The target is the DUF6471 domain-containing protein from Pseudomonadota.

Target sequence: MITQPDWTERASRYLKAELKRQGVTYDDLAARLNAIGFQETKASISNKISRGAFTAAFFLAALHVAGAQVVRIDDA

Starting antibody, VH and VL: VH: QVQLVQSGAEVKKPGASVKVSCKASGYTFTNFLYHWVRQAPGQRPEWMGWIWPRYDKAKYSQKFQDRVNLTRDTSASTVFMELINLRFEDTAIYYCIRGGVKLPWGQGTLVTVSS VL: EIVLTQSPLSLPVTLGQPASISCRSSQDLEDAEGDTDLNWFQQRPGQSPRRLIYKASNRDSGVPDRFSGSGSGTDFTLRISRVEAEDIGVYYCMQMDNAIMTFGQGTRLEIK

Co-folded model of the target and the binder:
Amino acid sequence: MITQPDWTERASRYLKAELKRQGVTYDDLAARLNAIGFQETKASISNKISRGAFTAAFFLAALHVAGAQVVRIDDA
Amino acid sequence: QVQLVQSGAEVKKPGASVKVSCKASGYTFTNFLYHWVRQAPGQRPEWMGWIWPRYDKAKYSQKFQDRVNLTRDTSASTVFMELINLRFEDTAIYYCIRGGVKLPWGQGTLVTVSS
Amino acid sequence: EIVLTQSPLSLPVTLGQPASISCRSSQDLEDAEGDTDLNWFQQRPGQSPRRLIYKASNRDSGVPDRFSGSGSGTDFTLRISRVEAEDIGVYYCMQMDNAIMTFGQGTRLEIK
């Protein structure tokens, strides 16, 4: 029997994988998000990603500023 | 291979300005932050600011914010650092650094301020 | 702003002997995943800085295995297991917070 991870864990893994693929560190991500009007720190991003506790708006914005053009649901 | 190539050494008088260029090659230019640091003789490197070419946005060190302007030319894959109202204390090697995990450095540009 | 304090500032060593350099951060550098984003740079005379270590303990590409980094939280150490003549120079710890770079004062490594 295959146990599927919950969707918060999938979203967390997806964002982490994309940041690694783009070579974007958490401090860099914070700076980029803040440049477009967010209020993030390295610590706040680390906590959000670790717990999967982020909004869809944060998720899409983070992927966008990291350089992602497409989100593939099957890759999550 | 990532390369950052900076413009050549400059000699300036106090009160003048200098503009140092940093041309990036071998990757997608707009998807990185580009940092500027300087290193005066015998001193630690000192962060001056960064520019994000994609949005033409920059963040400046509080020490330099009134005298530094960071710009870019995306068609030339080049970022620029302009420092105005030069003082003797601005004599240093100026480096550009591409952000991200790899952190490649340019070769440095010596700016000498002398009367 | 995070302050990095290095010790010693000057380190005379004998060729073939070990060397250790300390860096202390004014703030905890560990993230929620246990990663610590501290870097070590080497600057040989007349050259630009070269990164040796990232994330406290990972050697950068092409860095000899005689260089190692350790530590977590606020206290970090760069070790050279056997100092060679080419290791002469200044060593800096560095961290980035919100893409703001902060360097330690540097440690000058010299051969006795």
């Amino acid at each position: 029997m295959i146990t599927q991870p919950d969707w918060t864990e999938r979203a967390s893994r997806y964002l982490k994988a994309e940041l690694k693929r783009q070579g974007v560190t958490y401090d860099d991500l914070a700076a980029r998000l803040n440049a477009i009007g967010f209020q993030e720190t390295k610590a706040s991003i680390s906590n959000k990603i670790s717990r999967g506790a982020f909004t869809a708006a944060f998720f899409l914005a983070a992927l966008h500023v990291a350089g992602a053009q497409v989100v593939r649901i099957d890759d999550a | 291979q990532v390369q950052l190539v900076q413009s050549g050494a400059e000699v300036k008088k106090p009160g003048a300005s200098v503009k140092v260029s940093c041309k990036a090659s071998g990757y997608t230019f707009t998807n990185f932050l580009y940092h500027w640091v300087r290193q005066a003789p015998g001193q630690r490197p000192e962060w001056m600011g960064w520019i994000w070419p994609r949005y033409d946005k920059a963040k400046y060190s509080q020490k330099f914010q009134d005298r530094v302007n960071l710009t870019r030319d995306t068609s030339a894959s080049t970022v620029f650092m302009e420092l105005i109202n030069l003082r003797f204390e601005d004599t240093a090697i100026y480096y550009c650094i591409r952000g991200g995990v790899k952190l490649p450095w340019g070769q440095g540009t010596l700016v000498t301020v002398s009367s | 702003e995070i302050v990095l304090t290095q010790s010693p500032l000057s380190l005379p060593v004998t060729l073939g002997q070990p060397a250790s350099i300390s860096c202390r951060s004014s703030q905890d550098l560990e993230d929620a995943e246990g990663d610590t984003d501290l870097n070590w740079f080497q600057q040989r005379p007349g050259q630009s800085p070269r990164r040796l270590i990232y994330k406290a303990s990972n050697r950068d590409s092409g860095v000899p295995d005689r260089f190692s980094g350790s530590g977590s939280g606020t206290d970090f150490t760069l070790r050279i297991s056997r100092v060679e003549a080419e290791d002469i120079g200044v060593y800096y710890c560095m961290q980035m917070d919100n893409a703001i770079m902060t360097f330690g004062q540097g440690t000058r490594l010299e051969i006795k």

Every structure described here is a computed model, and whether each change helps or hurts binding is likewise a computational prediction that no experiment has confirmed.

Counting residues sequentially along each chain, VH Asn31 sits in CDR-H1, where its side chain hydrogen-bonds to target Gln22 and to the backbone of target Ala66, while its own backbone bonds to target Arg32. What happens if the side chain keeps its amide but grows longer, with the swap N31Q?

Result: N31Q is computed to be neutral, so the working design stays as it is. The glutamine keeps the bonds to Gln22, to the backbone of Ala66 and, through its own backbone, to Arg32, and it adds a bond to the backbone of Gln22. The likely reason for so little change is that both residues carry the same amide group and can make much the same polar contacts.

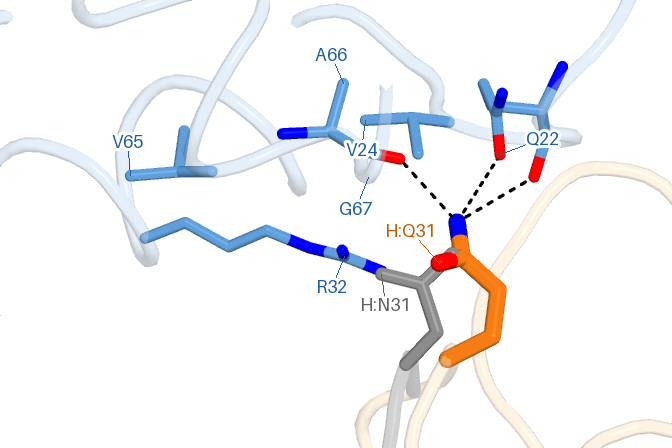
VH N31Q beside target residues Gln22, Val24, Arg32, Val65, Ala66 and Gly67, with the old side chain in gray, the new one in orange and the target in blue. Here and below, any dashes link polar atoms that lie close in one sampled model; the discussion ignores those that don't recur across predictions.

The same VH position can be asked a harder question. What if the amide is removed altogether and replaced by a small greasy side chain, N31V?

Result: Predicted binding is about the same, and the asparagine stays. Valine cannot make the side-chain hydrogen bonds to target Gln22 and Ala66, and instead it rests against target Ala66 and Gly67. The backbone bond to Arg32 survives. Elsewhere, VH Trp50 loses its contact with target Ala31, and two VL backbone bonds appear, from Met96 to target Lys42 and from Asn98 to target Asp27. A plausible reading is that the lost polar contacts are offset by new ones, so this side chain's hydrogen bonds do not seem essential.

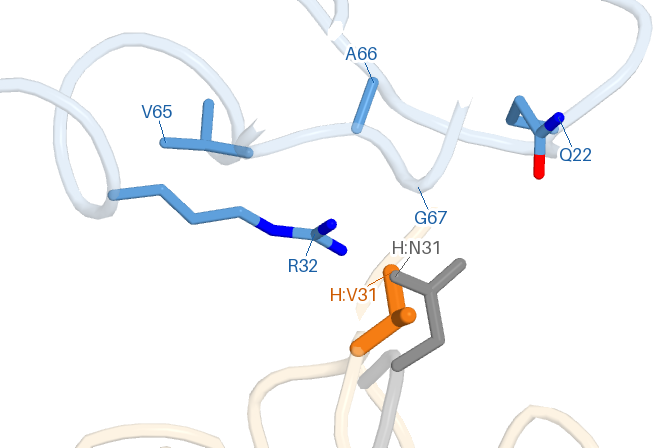
VH N31V, with target residues Gln22, Arg32, Val65, Ala66 and Gly67.

VH Tyr55, in CDR-H2, lies against target Ile36 and hydrogen-bonds to target His64. Does this spot need an aromatic ring, or will a short acid do, as in Y55D?

Result: Y55D is predicted neither to strengthen nor to weaken binding, and the working design keeps its tyrosine. The aspartate only grazes Ile36 and no longer bonds to His64, while VH Asn31 picks up a side-chain hydrogen bond to target Arg32. Losing both of tyrosine's contacts at so little predicted cost suggests that they contribute modestly here.

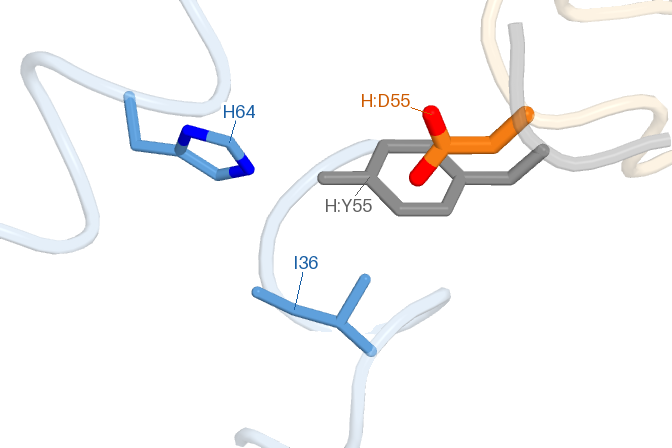
VH Y55D, with target residues Ile36 and His64.

Also in CDR-H2, VH Trp52 spreads over target Arg32, Ala35 and Val65. Would a smaller aromatic ring with a hydroxyl serve in its place, as in W52Y?

Result: W52Y is computed to be favorable, and tyrosine joins the working design. It still covers Arg32 and Ala35 but gives up Val65. Around it the picture is mixed: VH Asn31 loses its side-chain bonds to Gln22 and to the backbone of Ala66, and VH Leu33 leaves target Asp28. On the VL side, Met96 and Asn98 gain backbone bonds to target Lys42 and Asp27, though VL Asp97 now sits near the like-charged Asp27. The gain may come from the added VL bonds, but the contacts alone do not settle it.

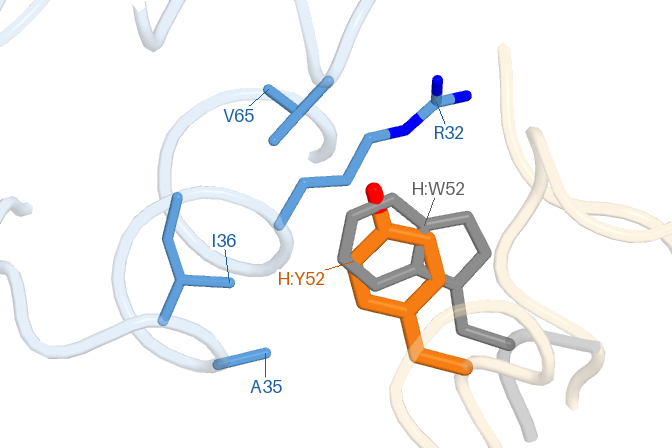
VH W52Y, with target residues Arg32, Ala35, Ile36 and Val65.

VH Gly99, in CDR-H3, has only a glancing contact with target Asp28, and the acidic Asp27 is close by. Can a long, positively charged side chain make use of those acids, as in G99R?

Result: Predicted binding is much weaker, and the glycine stays. The arginine does form a salt bridge with Asp27 and lies against Asp28. Meanwhile the backbone bond from VH Gly100 to Asp28 disappears, as do the backbone pairing of VH Val101 with target Gly23 and the VL Met96 bond to Lys42. The inference is that a bulky side chain in this loop disturbs the backbone contacts beside it, and that one new salt bridge does not make up for them.

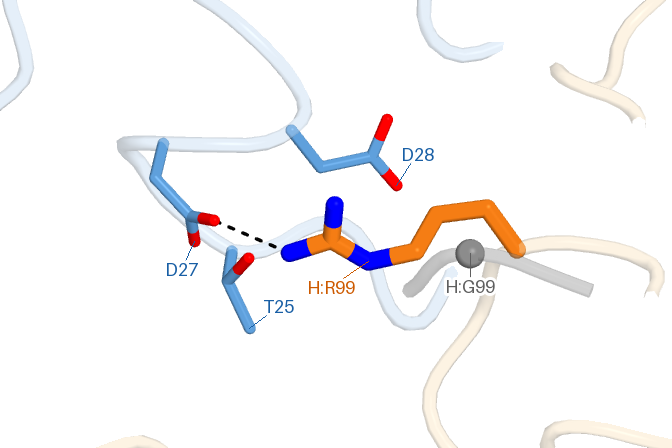
VH G99R, with target residues Thr25, Asp27 and Asp28.

VL Ala99, in CDR-L3, meets the target through its backbone, which hydrogen-bonds to Asp27. Does a lysine side chain here add something useful next to that acid, as in A99K?

Result: A99K is computed to be strongly unfavorable and is not carried forward. The model does not place the variant reliably, so there are no new contacts to compare with the old backbone bond. A long charged side chain may simply be hard to fit where a methyl group sat, but that remains a guess.

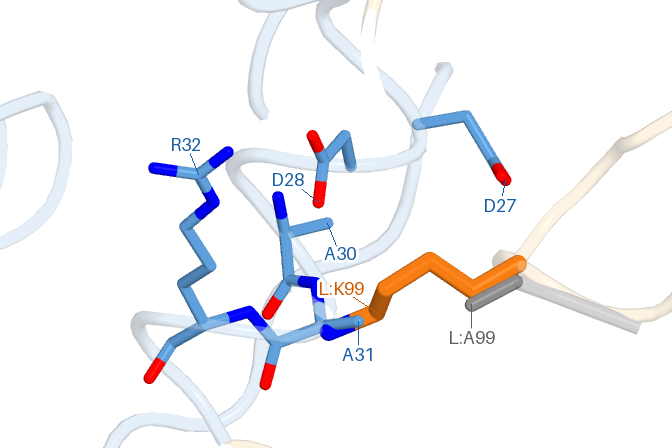
VL A99K laid onto the earlier design's pose, with target residues Asp27, Asp28, Ala30, Ala31 and Arg32.

Back at VH Tyr55, still against target Ile36 and bonded to His64, a finer test is possible. What does the hydroxyl alone contribute, if the swap is Y55F?

Result: There is no meaningful change in predicted binding, and tyrosine is retained. Phenylalanine keeps its place against Ile36 and loses the hydrogen bond to His64. Since the aspartate tried earlier also lost that bond without a clear penalty, the bond appears to matter little to the prediction.

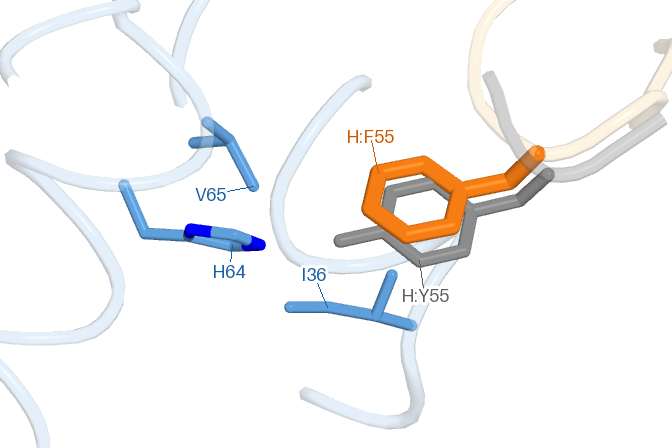
VH Y55F, with target residues Ile36, His64 and Val65.

VL Asp31, in CDR-L1, sits at the edge of the interface, just brushing target Tyr26 and Ser46. What if its charge is traded for a small neutral hydroxyl, D31T?

Result: D31T is predicted to weaken binding, so aspartate remains. The threonine actually settles more firmly against Ser46, and neighboring VL Ala32 gains contact with target Asn47. Against that, VL Asn98 loses its backbone bond to Asp27, and VL Asp37 comes near that same acid. Losing a negative charge on a face that includes target Lys42 may be part of the cost, though no direct contact with the lysine is seen here.

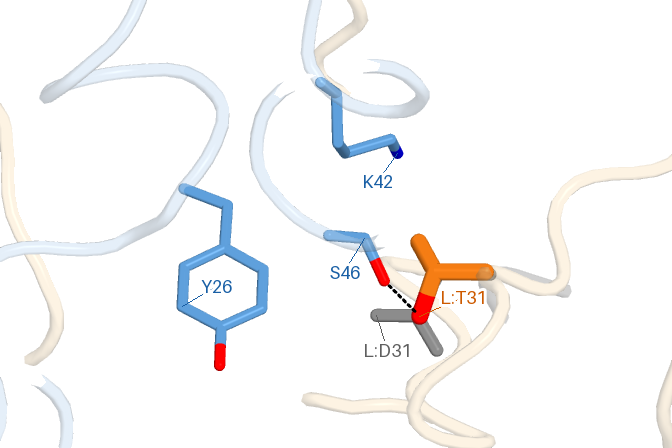
VL D31T, with target residues Tyr26, Lys42 and Ser46.

Two VH loops change together in the next round. Tyr52 in CDR-H2 lies on target Arg32 and Ala35, and Gly100 in CDR-H3 bonds through its backbone to target Asp28. What follows from stripping one side chain and adding another, Y52G + G100L?

Result: The pair is computed to be strongly unfavorable, and neither swap is kept. The predicted pose is too uncertain to say which contacts survive. Glycine certainly removes the ring that covered Arg32 and Ala35, and leucine puts bulk where there was none, but the round cannot divide the blame between them.

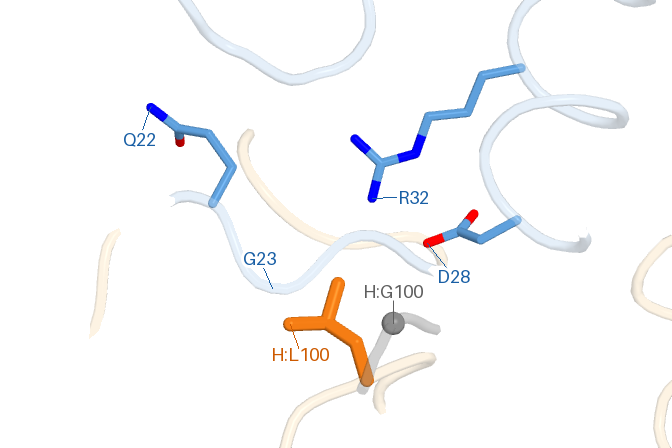
VH G100L, from the pair Y52G + G100L, laid onto the earlier design's pose with target residues Gln22, Gly23, Asp28 and Arg32.

VH Gly100 can also be tested by itself. With its backbone bonded to target Asp28, can it carry a polar side chain, as in G100Q?

Result: Predicted binding is weaker, and the working design keeps glycine. The glutamine only skims Gly23 and Asp28, and the backbone bond to Asp28 is gone. The effects reach VL too: Glu33 gives up its salt bridge with target Lys16 and its hydrogen bond to Tyr26, bonding to Ser46 instead. New contacts, including a VL Asp97 salt bridge with Lys42 and a VH Gly99 backbone bond to Arg32, do not compensate in the prediction. The added size of the side chain is a reasonable suspect.

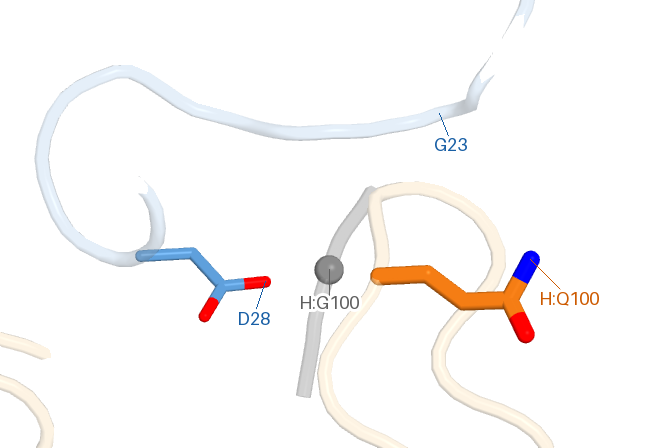
VH G100Q, with target residues Gly23 and Asp28.

VL Glu33, in CDR-L1, pairs its negative charge with target Lys16 and also hydrogen-bonds to and lies against target Tyr26. Could a greasy side chain hold this spot through packing alone, as in E33I?

Result: E33I is predicted to weaken binding severely, and glutamate stays. The isoleucine finds no lasting contact with the target, so the salt bridge, the hydrogen bond and the Tyr26 packing all vanish. VL Met96 also loses its backbone bond to Lys42. The simplest inference is that an uncharged, nonpolar side chain cannot replace an acid facing a lysine.

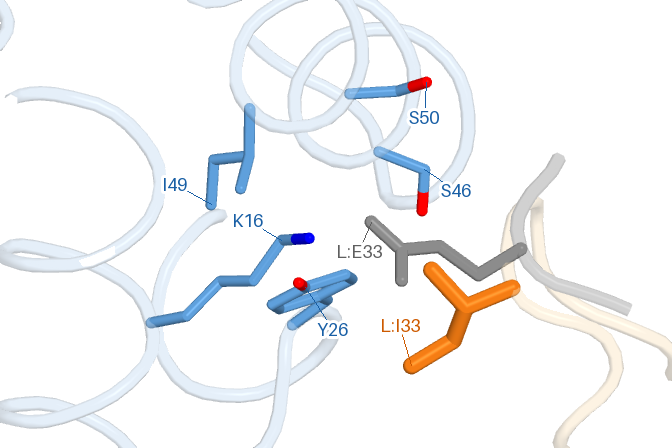
VL E33I, with target residues Lys16, Tyr26, Ser46, Ile49 and Ser50.

VL Leu29, at the start of the same loop, has no steady contact with the target, although Lys42 lies within reach. What does an acid do here, with L29D?

Result: Predicted binding is much stronger, and L29D enters the working design. The new aspartate forms a salt bridge with Lys42, and its backbone hydrogen-bonds to the same residue. VL Asp31 now rests on Lys42 and Ser46 as well. The VL Met96 backbone bond to Lys42 is lost, and VL Asp37 lies near the like-charged Asp27, yet the overall prediction is clearly favorable. Opposite charges meeting where there was no contact before is the likely reason.

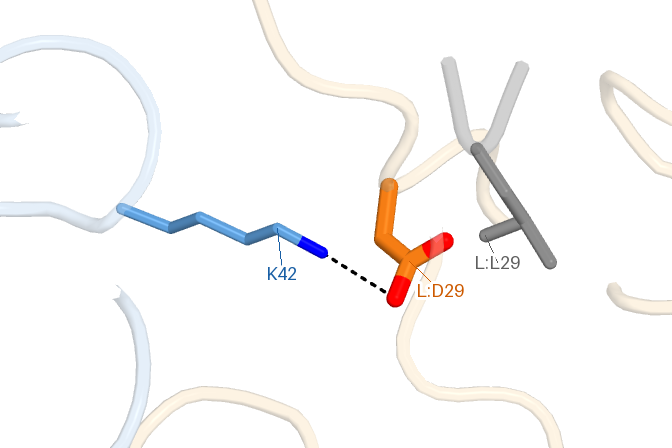
VL L29D, with target residue Lys42.

VL Glu33 still holds its salt bridge to target Lys16 and its hydrogen bond to Tyr26. Would a longer, more flexible nonpolar side chain fare differently from isoleucine, as in E33M?

Result: E33M is computed to be highly unfavorable, and the glutamate is kept once more. Methionine makes only a faint contact with Ser46, and both polar links are gone. With two differently shaped nonpolar side chains giving the same verdict, the missing charge looks like the common cause.

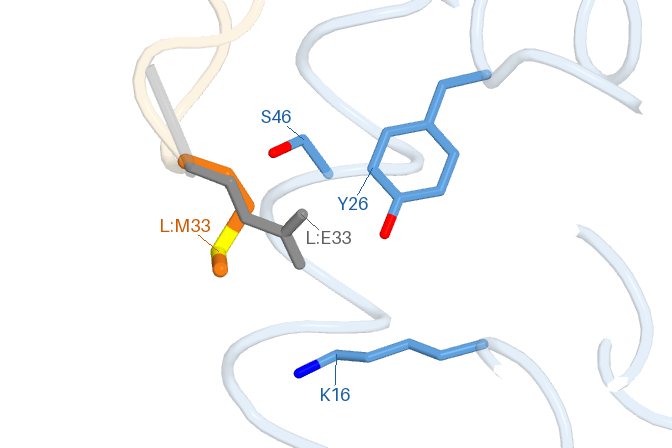
VL E33M, with target residues Lys16, Tyr26 and Ser46.

The next round pairs a swap in each chain. VH Val101, in CDR-H3, shares a backbone pairing with target Gly23 and touches Gly23 and Thr25, while VL Asp31 touches Tyr26, Lys42 and Ser46. What happens when both become small and polar, or lose their charge, in VH V101S + VL D31N?

Result: Together they are predicted to strengthen binding, and both are carried forward. The serine preserves the backbone pairing and the contact with Gly23 but leaves Thr25. The asparagine keeps only Ser46. Around Lys42, VL Asp29 packs closer while losing its backbone bond, VL Met96 regains its own, and VL Asp97 moves into contact; the VL Ala32 backbone bond to Ser46 is lost. This rearrangement may help, but the contacts do not show which swap deserves the credit.

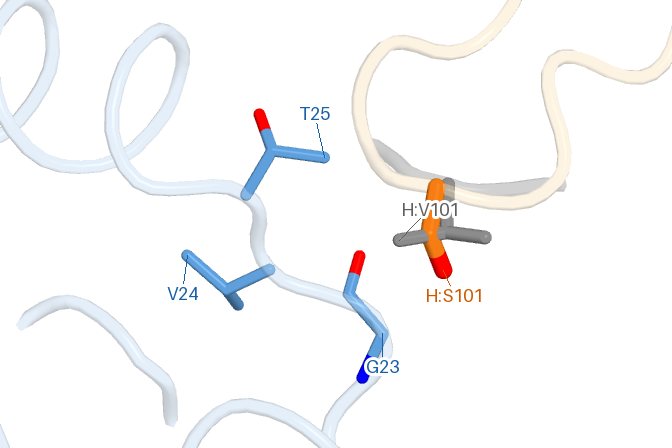
VH V101S, from the pair VH V101S + VL D31N, with target residues Gly23, Val24 and Thr25.

Finally, VH Tyr52 still lies on target Arg32 and Ala35, and VL Asp37, in CDR-L1, forms a salt bridge with Lys42 while sitting near the like-charged Asp27. Can both give way to uncharged polar side chains, as in VH Y52Q + VL D37S?

Result: The combination is computed to be strongly unfavorable, and the working design is left unchanged. No reliable pose emerges, so the new contacts are unknown. The swaps take away an aromatic ring and a negative charge, either of which could matter, and their effects cannot be separated.

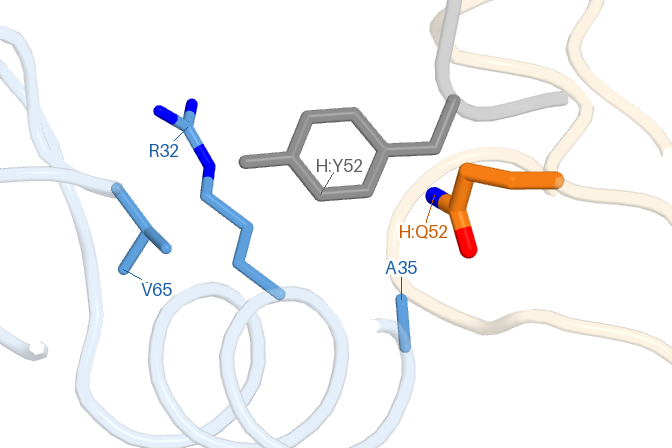
VH Y52Q, from the pair VH Y52Q + VL D37S, with target residues Arg32, Ala35 and Val65.

The best design overall is therefore the one that carries VH W52Y, VL L29D, VH V101S and VL D31N. Its predicted binding is much stronger than that of the starting antibody.

Final design, VH and VL: VH: QVQLVQSGAEVKKPGASVKVSCKASGYTFTNFLYHWVRQAPGQRPEWMGWIYPRYDKAKYSQKFQDRVNLTRDTSASTVFMELINLRFEDTAIYYCIRGGSKLPWGQGTLVTVSS VL: EIVLTQSPLSLPVTLGQPASISCRSSQDDENAEGDTDLNWFQQRPGQSPRRLIYKASNRDSGVPDRFSGSGSGTDFTLRISRVEAEDIGVYYCMQMDNAIMTFGQGTRLEIK

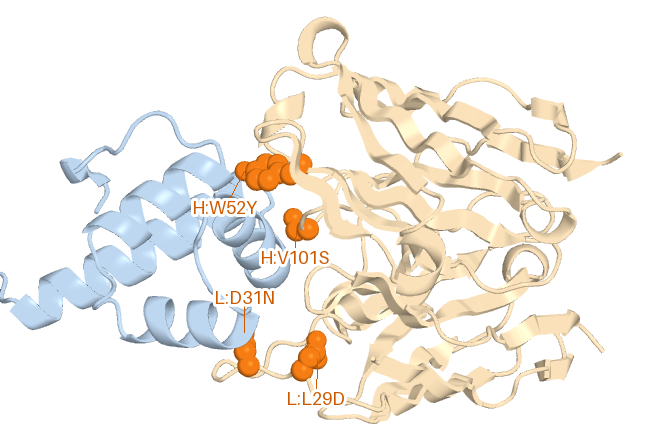
The whole final complex, with the target in pale blue, the binder in pale orange and the side chains that differ from the start shown as orange spheres.

What does this target want from a binder? Above all, the predictions favor acids on VL facing the target's lysines. Glu33 answers Lys16, and both nonpolar replacements are heavily penalized. Asp29 answers Lys42 and brings the largest predicted gain. Asp37 and Asp97 also reach Lys42 in the final model, but Asp37 was changed only alongside another residue and Asp97 never, so their value is less certain.

On VH, position 52 favors an aromatic side chain over target Arg32 and Ala35, with tyrosine preferred to tryptophan. Glycine and glutamine both fare badly there, though each was tried only with a second swap.

The CDR-H3 tip calls for small residues whose backbone can reach the target. Gly99 and Gly100 should stay glycine on present evidence, and at 101 serine is acceptable in combination with VL D31N, with the pairing to Gly23 intact. VL Ala99 likewise looks best left small. The acids Asp27 and Asp28 may tempt a designer to add positive charge, yet arginine at VH 99 and lysine at VL 99 are both predicted to be costly.

Other positions are more forgiving. VH 31 accepts amide or nonpolar side chains, and VH 55 accepts tyrosine, phenylalanine or aspartate with little predicted difference. VL 31 is subtler: threonine is unfavorable in place of aspartate, while asparagine appears only in a favorable pair, before which Asp29 had already joined the design. The things to avoid are bulk in the tight loops and the loss of the acid that faces Lys16.